Substitutions in a minibinder against a helical patch of asmtl

The site posed a problem of mixed chemistry: a small nonpolar patch on a helix, ringed by charged side chains. A binder had to cover the patch while leaving those charges either paired or exposed to water. The target was the nucleic acid-binding protein asmtl from Ditrysia, possibly a single domain of it.

Target sequence: MLQPVMHVLKAKKIVLASASPRRAELIENIGLKVSLCPSLFEENLVPNEFSKFSDFVEETALHKVLEVEKRLTGMGSAPDIVIGADTMVTLDGEMFGKPTSEAEAFVMLSRLSGRSHTVYTGVVVKTGEEIVKFTESTDVQFGELDEQQIRGYIDTGEPMDKAGGYGIQGVGGTFVERVEGDYFTVVGLPLYRLCSVLYKMHKHLI

Starting binder, 80 residues: MTIKILSIKSEKKFNSISFEITSKGKTYKLNVFEFKDKKDKDDKEDTYYFFLFLNGKLVKTAKAADFDEAFEEVLEEIEQ

In silico complex, binder last:
Amino acid sequence: MLQPVMHVLKAKKIVLASASPRRAELIENIGLKVSLCPSLFEENLVPNEFSKFSDFVEETALHKVLEVEKRLTGMGSAPDIVIGADTMVTLDGEMFGKPTSEAEAFVMLSRLSGRSHTVYTGVVVKTGEEIVKFTESTDVQFGELDEQQIRGYIDTGEPMDKAGGYGIQGVGGTFVERVEGDYFTVVGLPLYRLCSVLYKMHKHLI
Amino acid sequence: MTIKILSIKSEKKFNSISFEITSKGKTYKLNVFEFKDKKDKDDKEDTYYFFLFLNGKLVKTAKAADFDEAFEEVLEEIEQ
Repeated sequence: MLQPVMHVLKAKKIVLASASPRRAELIENIGLKVSLCPSLFEENLVPNEFSKFSDFVEETALHKVLEVEKRLTGMGSAPDIVIGADTMVTLDGEMFGKPTSEAEAFVMLSRLSGRSHTVYTGVVVKTGEEIVKFTESTDVQFGELDEQQIRGYIDTGEPMDKAGGYGIQGVGGTFVERVEGDYFTVVGLPLYRLCSVLYKMHKHLI
Repeated sequence: MTIKILSIKSEKKFNSISFEITSKGKTYKLNVFEFKDKKDKDDKEDTYYFFLFLNGKLVKTAKAADFDEAFEEVLEEIEQ
């Protein structure tokens, strides 16, 4: 809950280092104004080089934050706060990224059908020299999907820019039978934990 | 048992084939995918993904390195 520090935060230039308008909408819904600045960081980190999925998503988010902060500062537009995030869908110890083809989307969705999978979202918040990193995870249960449902969903195009080939806030939300954990982690930005971090960073100013 | 090829696709990133299999009054659809140059160090061979549908419902999945062996296993399961 940010109300005690809202006047401090509203005076700051907050940048979201993300291409996701849904993450921006979530921050704006809690009363903060943000500038959306997609990172130019090429997401080429190799998951096998990380012992934990949380380390992978946090490192990816950190690279996004540092790239955006450096670029904006060099342009004379230094932000006060930069927020980055990265979201990953996992099943059977395997990462499901964004599908590279409709065939891959079909394979991903068919594998998720009728099963529980885990979504990880890593977040980095940078304020000046202070950096806080964290990860949240949520278990998501898909219902049993038939072939026509999977193909019909792929025909919407929605899978192609989403980890795991689905979006819970869109048409893909109709595949979700149950969520066990933080819903906003599945959307892509854990609001409780993010607000806890922002409050801790700024409560000394009130 | 009747086996009918429904489609064959060869695309830049994948090959796929779909079968209709009719046995004992039941109609199955088997979708098979092979992704080109998909794996590097952890997977030294091409990987096939098999998805068996009965009346639209997914009833079996398999990931296999050998197409013929996995295909025969699917047919044996259908006969049981």

All structures and outcomes here were computed, and statements about binding reflect the predicted quality of the interface, untested by experiment.

The binder laid a β-sheet across the target's Ala103, Phe106, Val107 and Ser110, with the target's Glu104, Arg111 and Glu147 around the rim. Each design was made from the best binder so far, the baseline, and compared with it.

The first design was Leu58→Val, at a strand position that only grazed the target's Ser110, Ser113 and Leu145. It scored far below the baseline. No reliable binding mode emerged, a loss that leucine's light contacts did not explain.

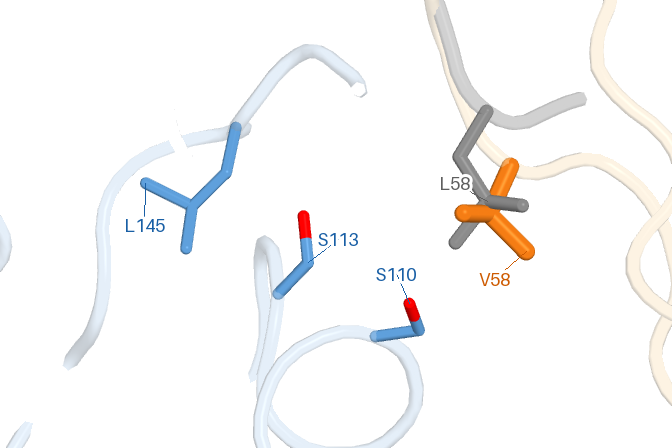
Leu58→Val beside target Ser110, Ser113 and Leu145, with the old side chain gray, the new one orange and target residues blue. In every panel, a dashed line is a polar contact in that particular model; the text counts only contacts that most of the models share.

Phe14→Met/Leu58→Phe replaced a ring resting on the target's Ala103 and enlarged that same lightly engaged leucine. The calculation strongly disfavored the pair and could not place the binder with confidence. Either the lost ring at 14 or the added bulk at 58 could have been responsible.

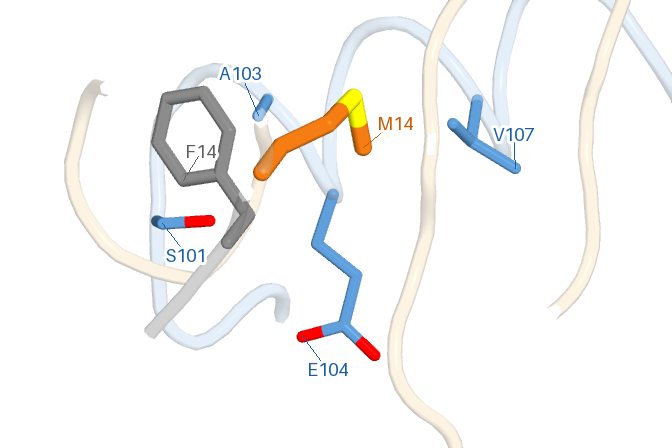
Phe14→Met, overlaid on the baseline pose, near target Ala103, Glu104 and Val107.

Phe14→Lys changed only the ring over the target's Ala103. This design was expected to be a much weaker binder, and had no dependable pose. Although target glutamates lay nearby, a flexible, charged chain was probably a poor cover for alanine's methyl group.

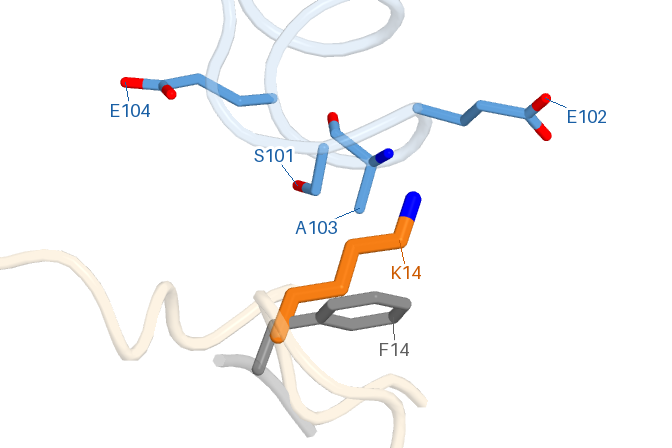
Phe14→Lys, overlaid on the baseline pose, near target Glu102, Ala103 and Glu104.

Phe51→Tyr added a hydroxyl to a ring that lay against the target's Val107, Ser110 and Arg111. It ranked far lower. The docking became uncertain, perhaps because the middle of the interface offered the hydroxyl neither room nor a hydrogen-bond partner.

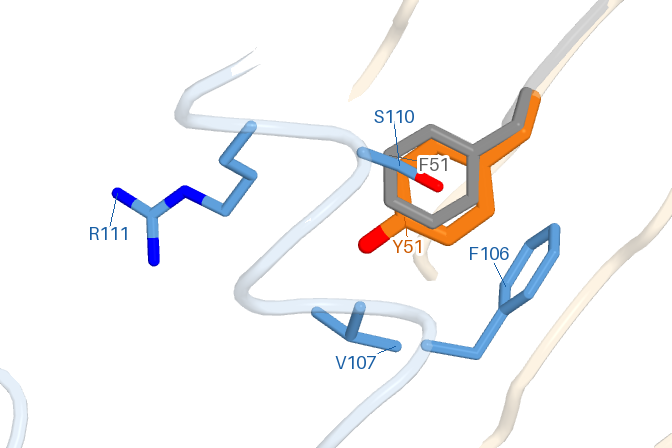
Phe51→Tyr, overlaid on the baseline pose, with target Phe106, Val107, Ser110 and Arg111.

In Phe35→Ile, the outgoing ring had touched the target's Ala103, Glu104 and Val107. The design scored level with the baseline and was not kept. Ile35 made no lasting contact, but the binder's Glu11 hydrogen-bonded to the backbone of target Ala103, and its Lys13 packed against target Glu104 and formed a salt bridge with it. These gains may have offset the lost packing.

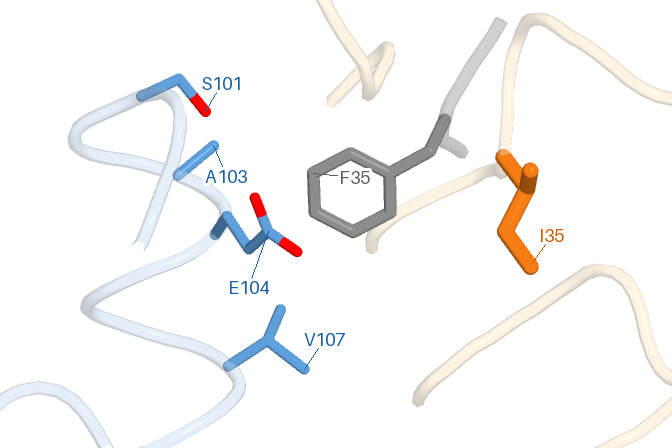
Phe35→Ile with target Ser101, Ala103, Glu104 and Val107.

Lys13→Tyr/Tyr49→Leu altered a loop lysine that brushed the target's Thr100 and a tyrosine lying on the target's Val107 and Arg111. It ranked lower, with no trustworthy pose. Leucine may have missed the stacking that a ring can offer arginine, though the substitution at 13 could also have contributed.

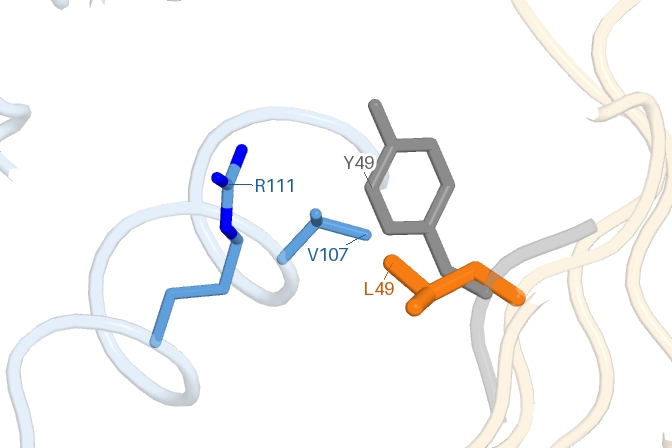
Tyr49→Leu, overlaid on the baseline pose, with target Val107 and Arg111.

Tyr49→Gln/Gly56→Asn changed that tyrosine again, along with a loop glycine whose backbone hydrogen-bonded to the backbone of target Glu147. The design fell far below the baseline, and its placement was unresolved. Glutamine would be a poor nonpolar partner for target Val107, and any side chain at 56 might hinder the close backbone approach. The two effects could not be separated.

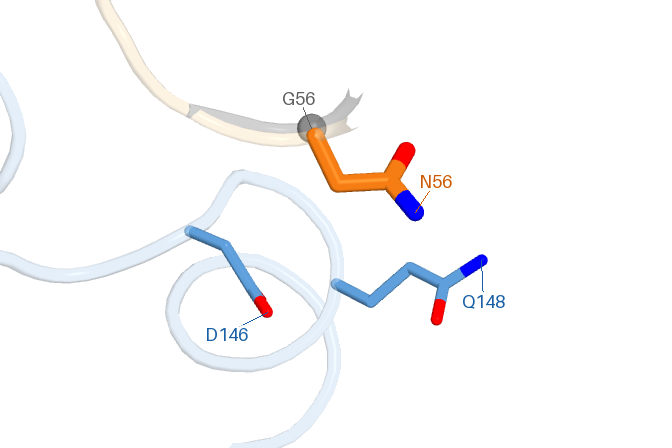
Gly56→Asn, overlaid on the baseline pose, near target Asp146 and Gln148.

Phe14→Tyr put a hydroxyl on the ring covering the target's Ala103. The calculation favored it, and it became the baseline. Tyr14 still packed on that alanine, so the contacts did not account for the gain. Plausibly it preserved the flat face that methionine and lysine lacked while presenting a polar tip to water.

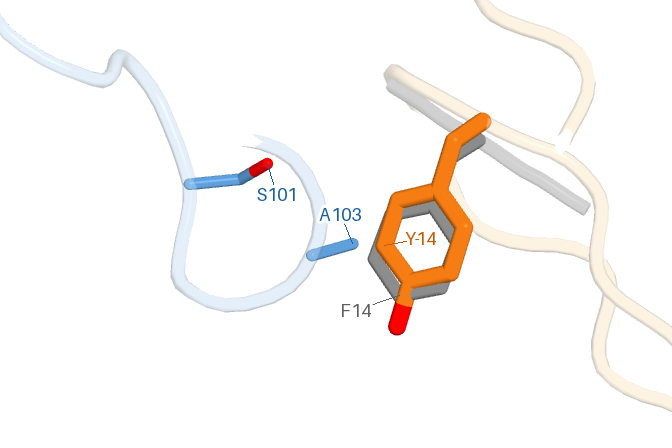
Phe14→Tyr with target Ser101 and Ala103.

Phe33→Ala/Phe51→Leu shrank two central side chains, the first spanning the target's Ala103, Phe106 and Val107, the second its Val107, Ser110 and Arg111. A much weaker binder was predicted, without a settled pose. Cutting residue 33 to a methyl group probably left the nonpolar patch uncovered, although Leu51 was not tested alone.

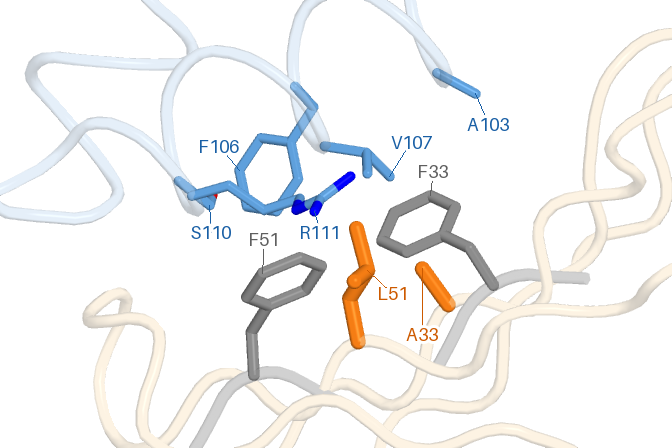
Phe33→Ala/Phe51→Leu, overlaid on the baseline pose, with target Ala103, Phe106, Val107, Ser110 and Arg111.

Next came Lys13→Gln/Lys57→His. In this baseline, Lys13 packed on the target's Thr100 and hydrogen-bonded to its backbone, while Lys57 skimmed the target's Glu144 and Asp146. The ranking was essentially unchanged, and the baseline stayed. Gln13 kept the packing without the hydrogen bond, and His57 just reached target Asp146, suggesting that neither peripheral charge was essential.

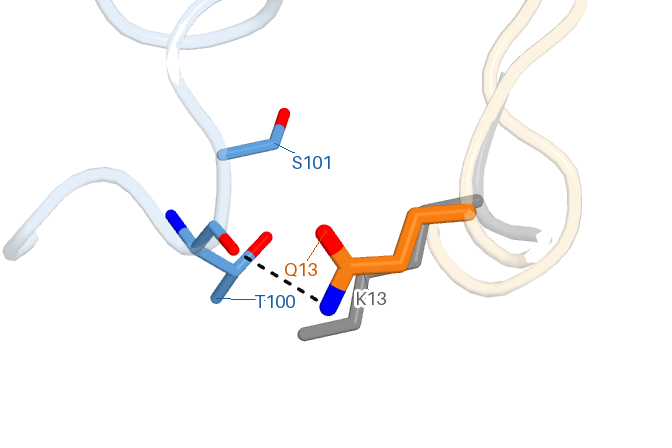
Lys13→Gln with target Thr100 and Ser101.

Ser18→Thr/Phe51→Ile combined a strand position that had no regular target contact with the ring on the target's Val107, Ser110 and Arg111. It scored far above the baseline, and both substitutions were carried forward. Thr18 stayed clear of the target, while Ile51 packed on target Phe106 and Ser110. Elsewhere, the binder's Asp37 gained a hydrogen bond to target Thr100, its Lys38 regained a salt bridge with target Glu104 seen in the starting design, and its Thr61 met target Ser110. The binder's Asn31 lost its hydrogen bond to target Glu147. A smaller residue at 51 may have let the sheet settle differently, and both new residues are β-branched, which suits strands. Neither could be credited alone.

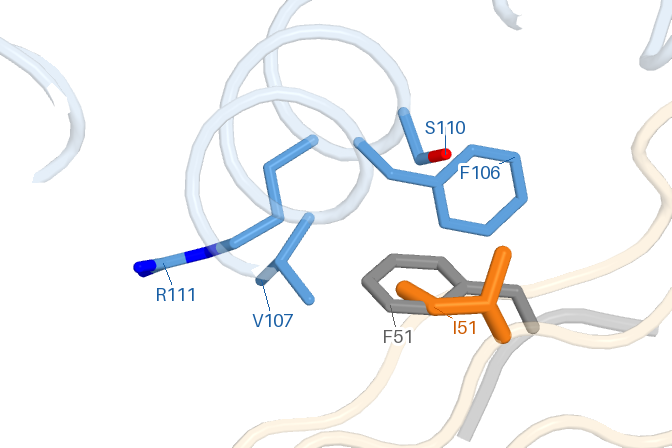
Phe51→Ile with target Phe106, Val107, Ser110 and Arg111.

Phe33→Leu/Leu58→Ile replaced the ring over the target's Ala103, Phe106 and Val107, plus the leucine at the fringe of its Ser110, Ser113 and Leu145. This design was heavily disfavored and gave no convincing complex. As with alanine, the result was consistent with a need for a ring at 33, but again a second substitution clouded the inference.

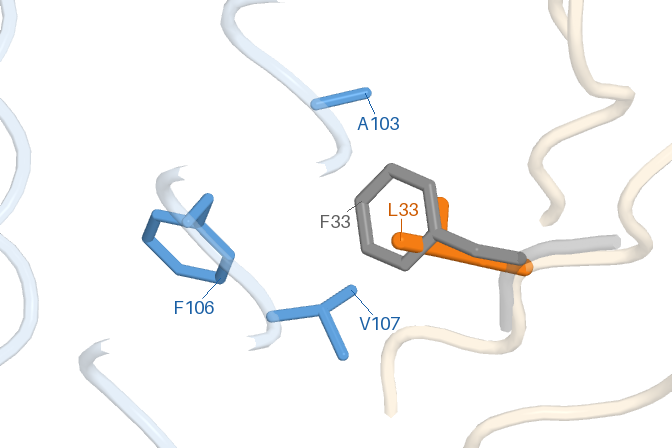
Phe33→Leu with target Ala103, Phe106 and Val107.

Asn31→Ile/Leu58→Val changed two marginal contacts: the asparagine's with target Phe106, Glu147 and Arg151, and the leucine's with target Ser110, Ser113 and Leu145. It ranked about even with the baseline and was not adopted. Ile31 packed on target Phe106, and the binder's Ile51 reached target Val107. Val58 packed on both target serines and made a backbone-to-backbone hydrogen bond with target Leu145. Against this, the binder's Lys13 packing and Asp37 hydrogen bond at target Thr100 were lost, so gains and losses may have cancelled. Valine at 58, so costly in the starting binder, apparently depended on its surroundings.

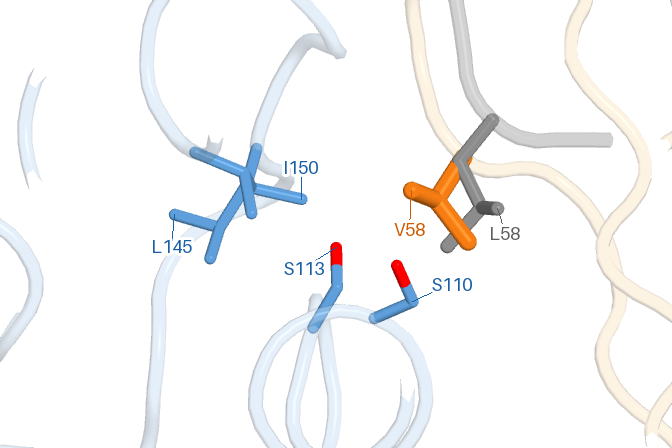
Leu58→Val with target Ser110, Ser113, Leu145 and Ile150.

Phe35→Tyr/Lys38→Asn altered the ring on the target's Ala103, Glu104 and Val107 and the loop lysine paired with that glutamate. The design ranked much lower. Tyr35 packed only on target Glu104, Asn38 found no stable partner, and the binder's Asp37 lost its hydrogen bond to target Thr100. Both the missing salt bridge and the reduced nonpolar packing were plausible causes.

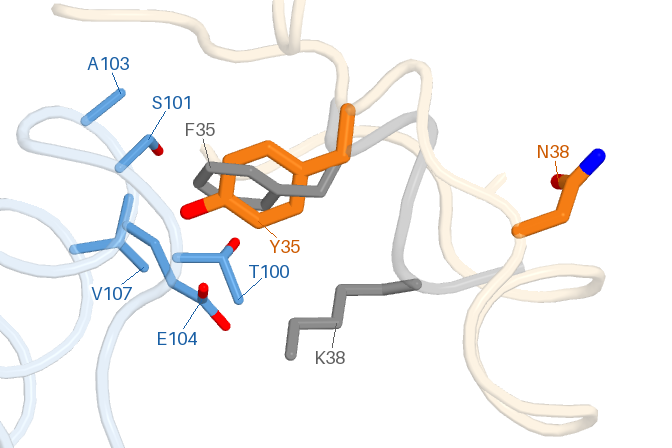
Phe35→Tyr/Lys38→Asn with target Thr100, Ala103, Glu104 and Val107.

Lys38→Met, on its own, exchanged the partner of target Glu104 for an uncharged chain of similar length. Binding was expected to be far weaker, and no pose was well supported. Together with the asparagine design, this suggested that the positive charge mattered here.

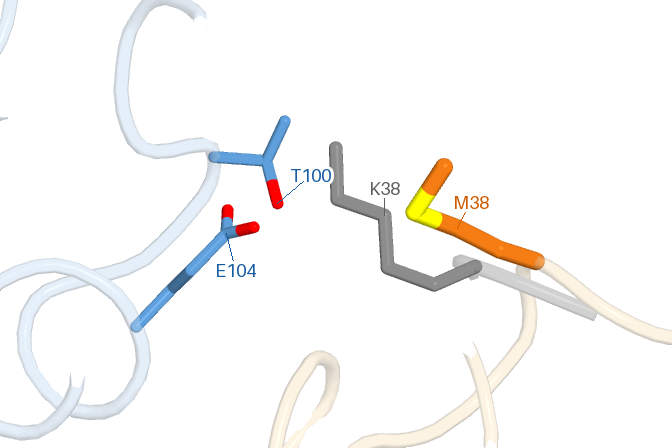
Lys38→Met, overlaid on the baseline pose, with target Thr100 and Glu104.

The best design overall was Phe14→Tyr/Ser18→Thr/Phe51→Ile, which ranked far above the start and had a confidently predicted interface.

Final binder: MTIKILSIKSEKKYNSITFEITSKGKTYKLNVFEFKDKKDKDDKEDTYYFILFLNGKLVKTAKAADFDEAFEEVLEEIEQ

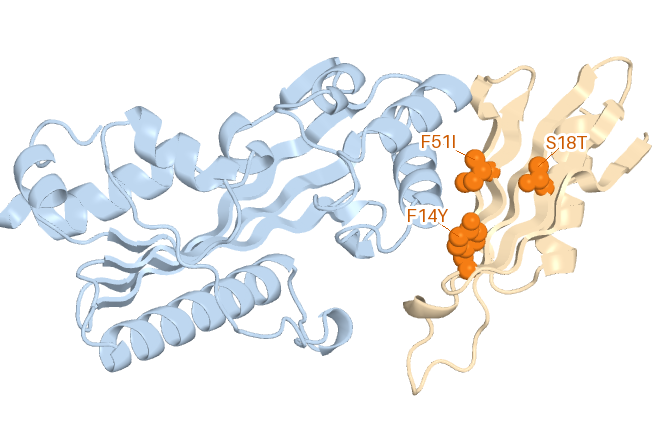
The final complex, with the target pale blue, the binder pale orange and side chains that differ from the start as orange spheres.

The predictions favored covering the target's Ala103, Phe106 and Val107 with the binder's aromatic rings: tyrosine at 14 and phenylalanine at 33, supported by Phe35, Tyr49 and Phe53. Of these, Phe35 could give way to isoleucine at no evident cost. At 51, facing target Phe106 and Ser110, they favored compact, nonpolar isoleucine, seen together with Thr18. On the rim, the favored binder paired Lys38 with target Glu104, Lys29 with target Glu147 and Lys63 with target Glu94, and kept the backbone hydrogen bond from Gly56 to target Glu147. Positions 13 and 57 tolerated other polar residues, whereas 58 depended on context. The calculations argued against lysine at 14, tyrosine at 51 and an uncharged residue at 38 and, less certainly because those substitutions came in pairs, against removing the rings at 33 and 49.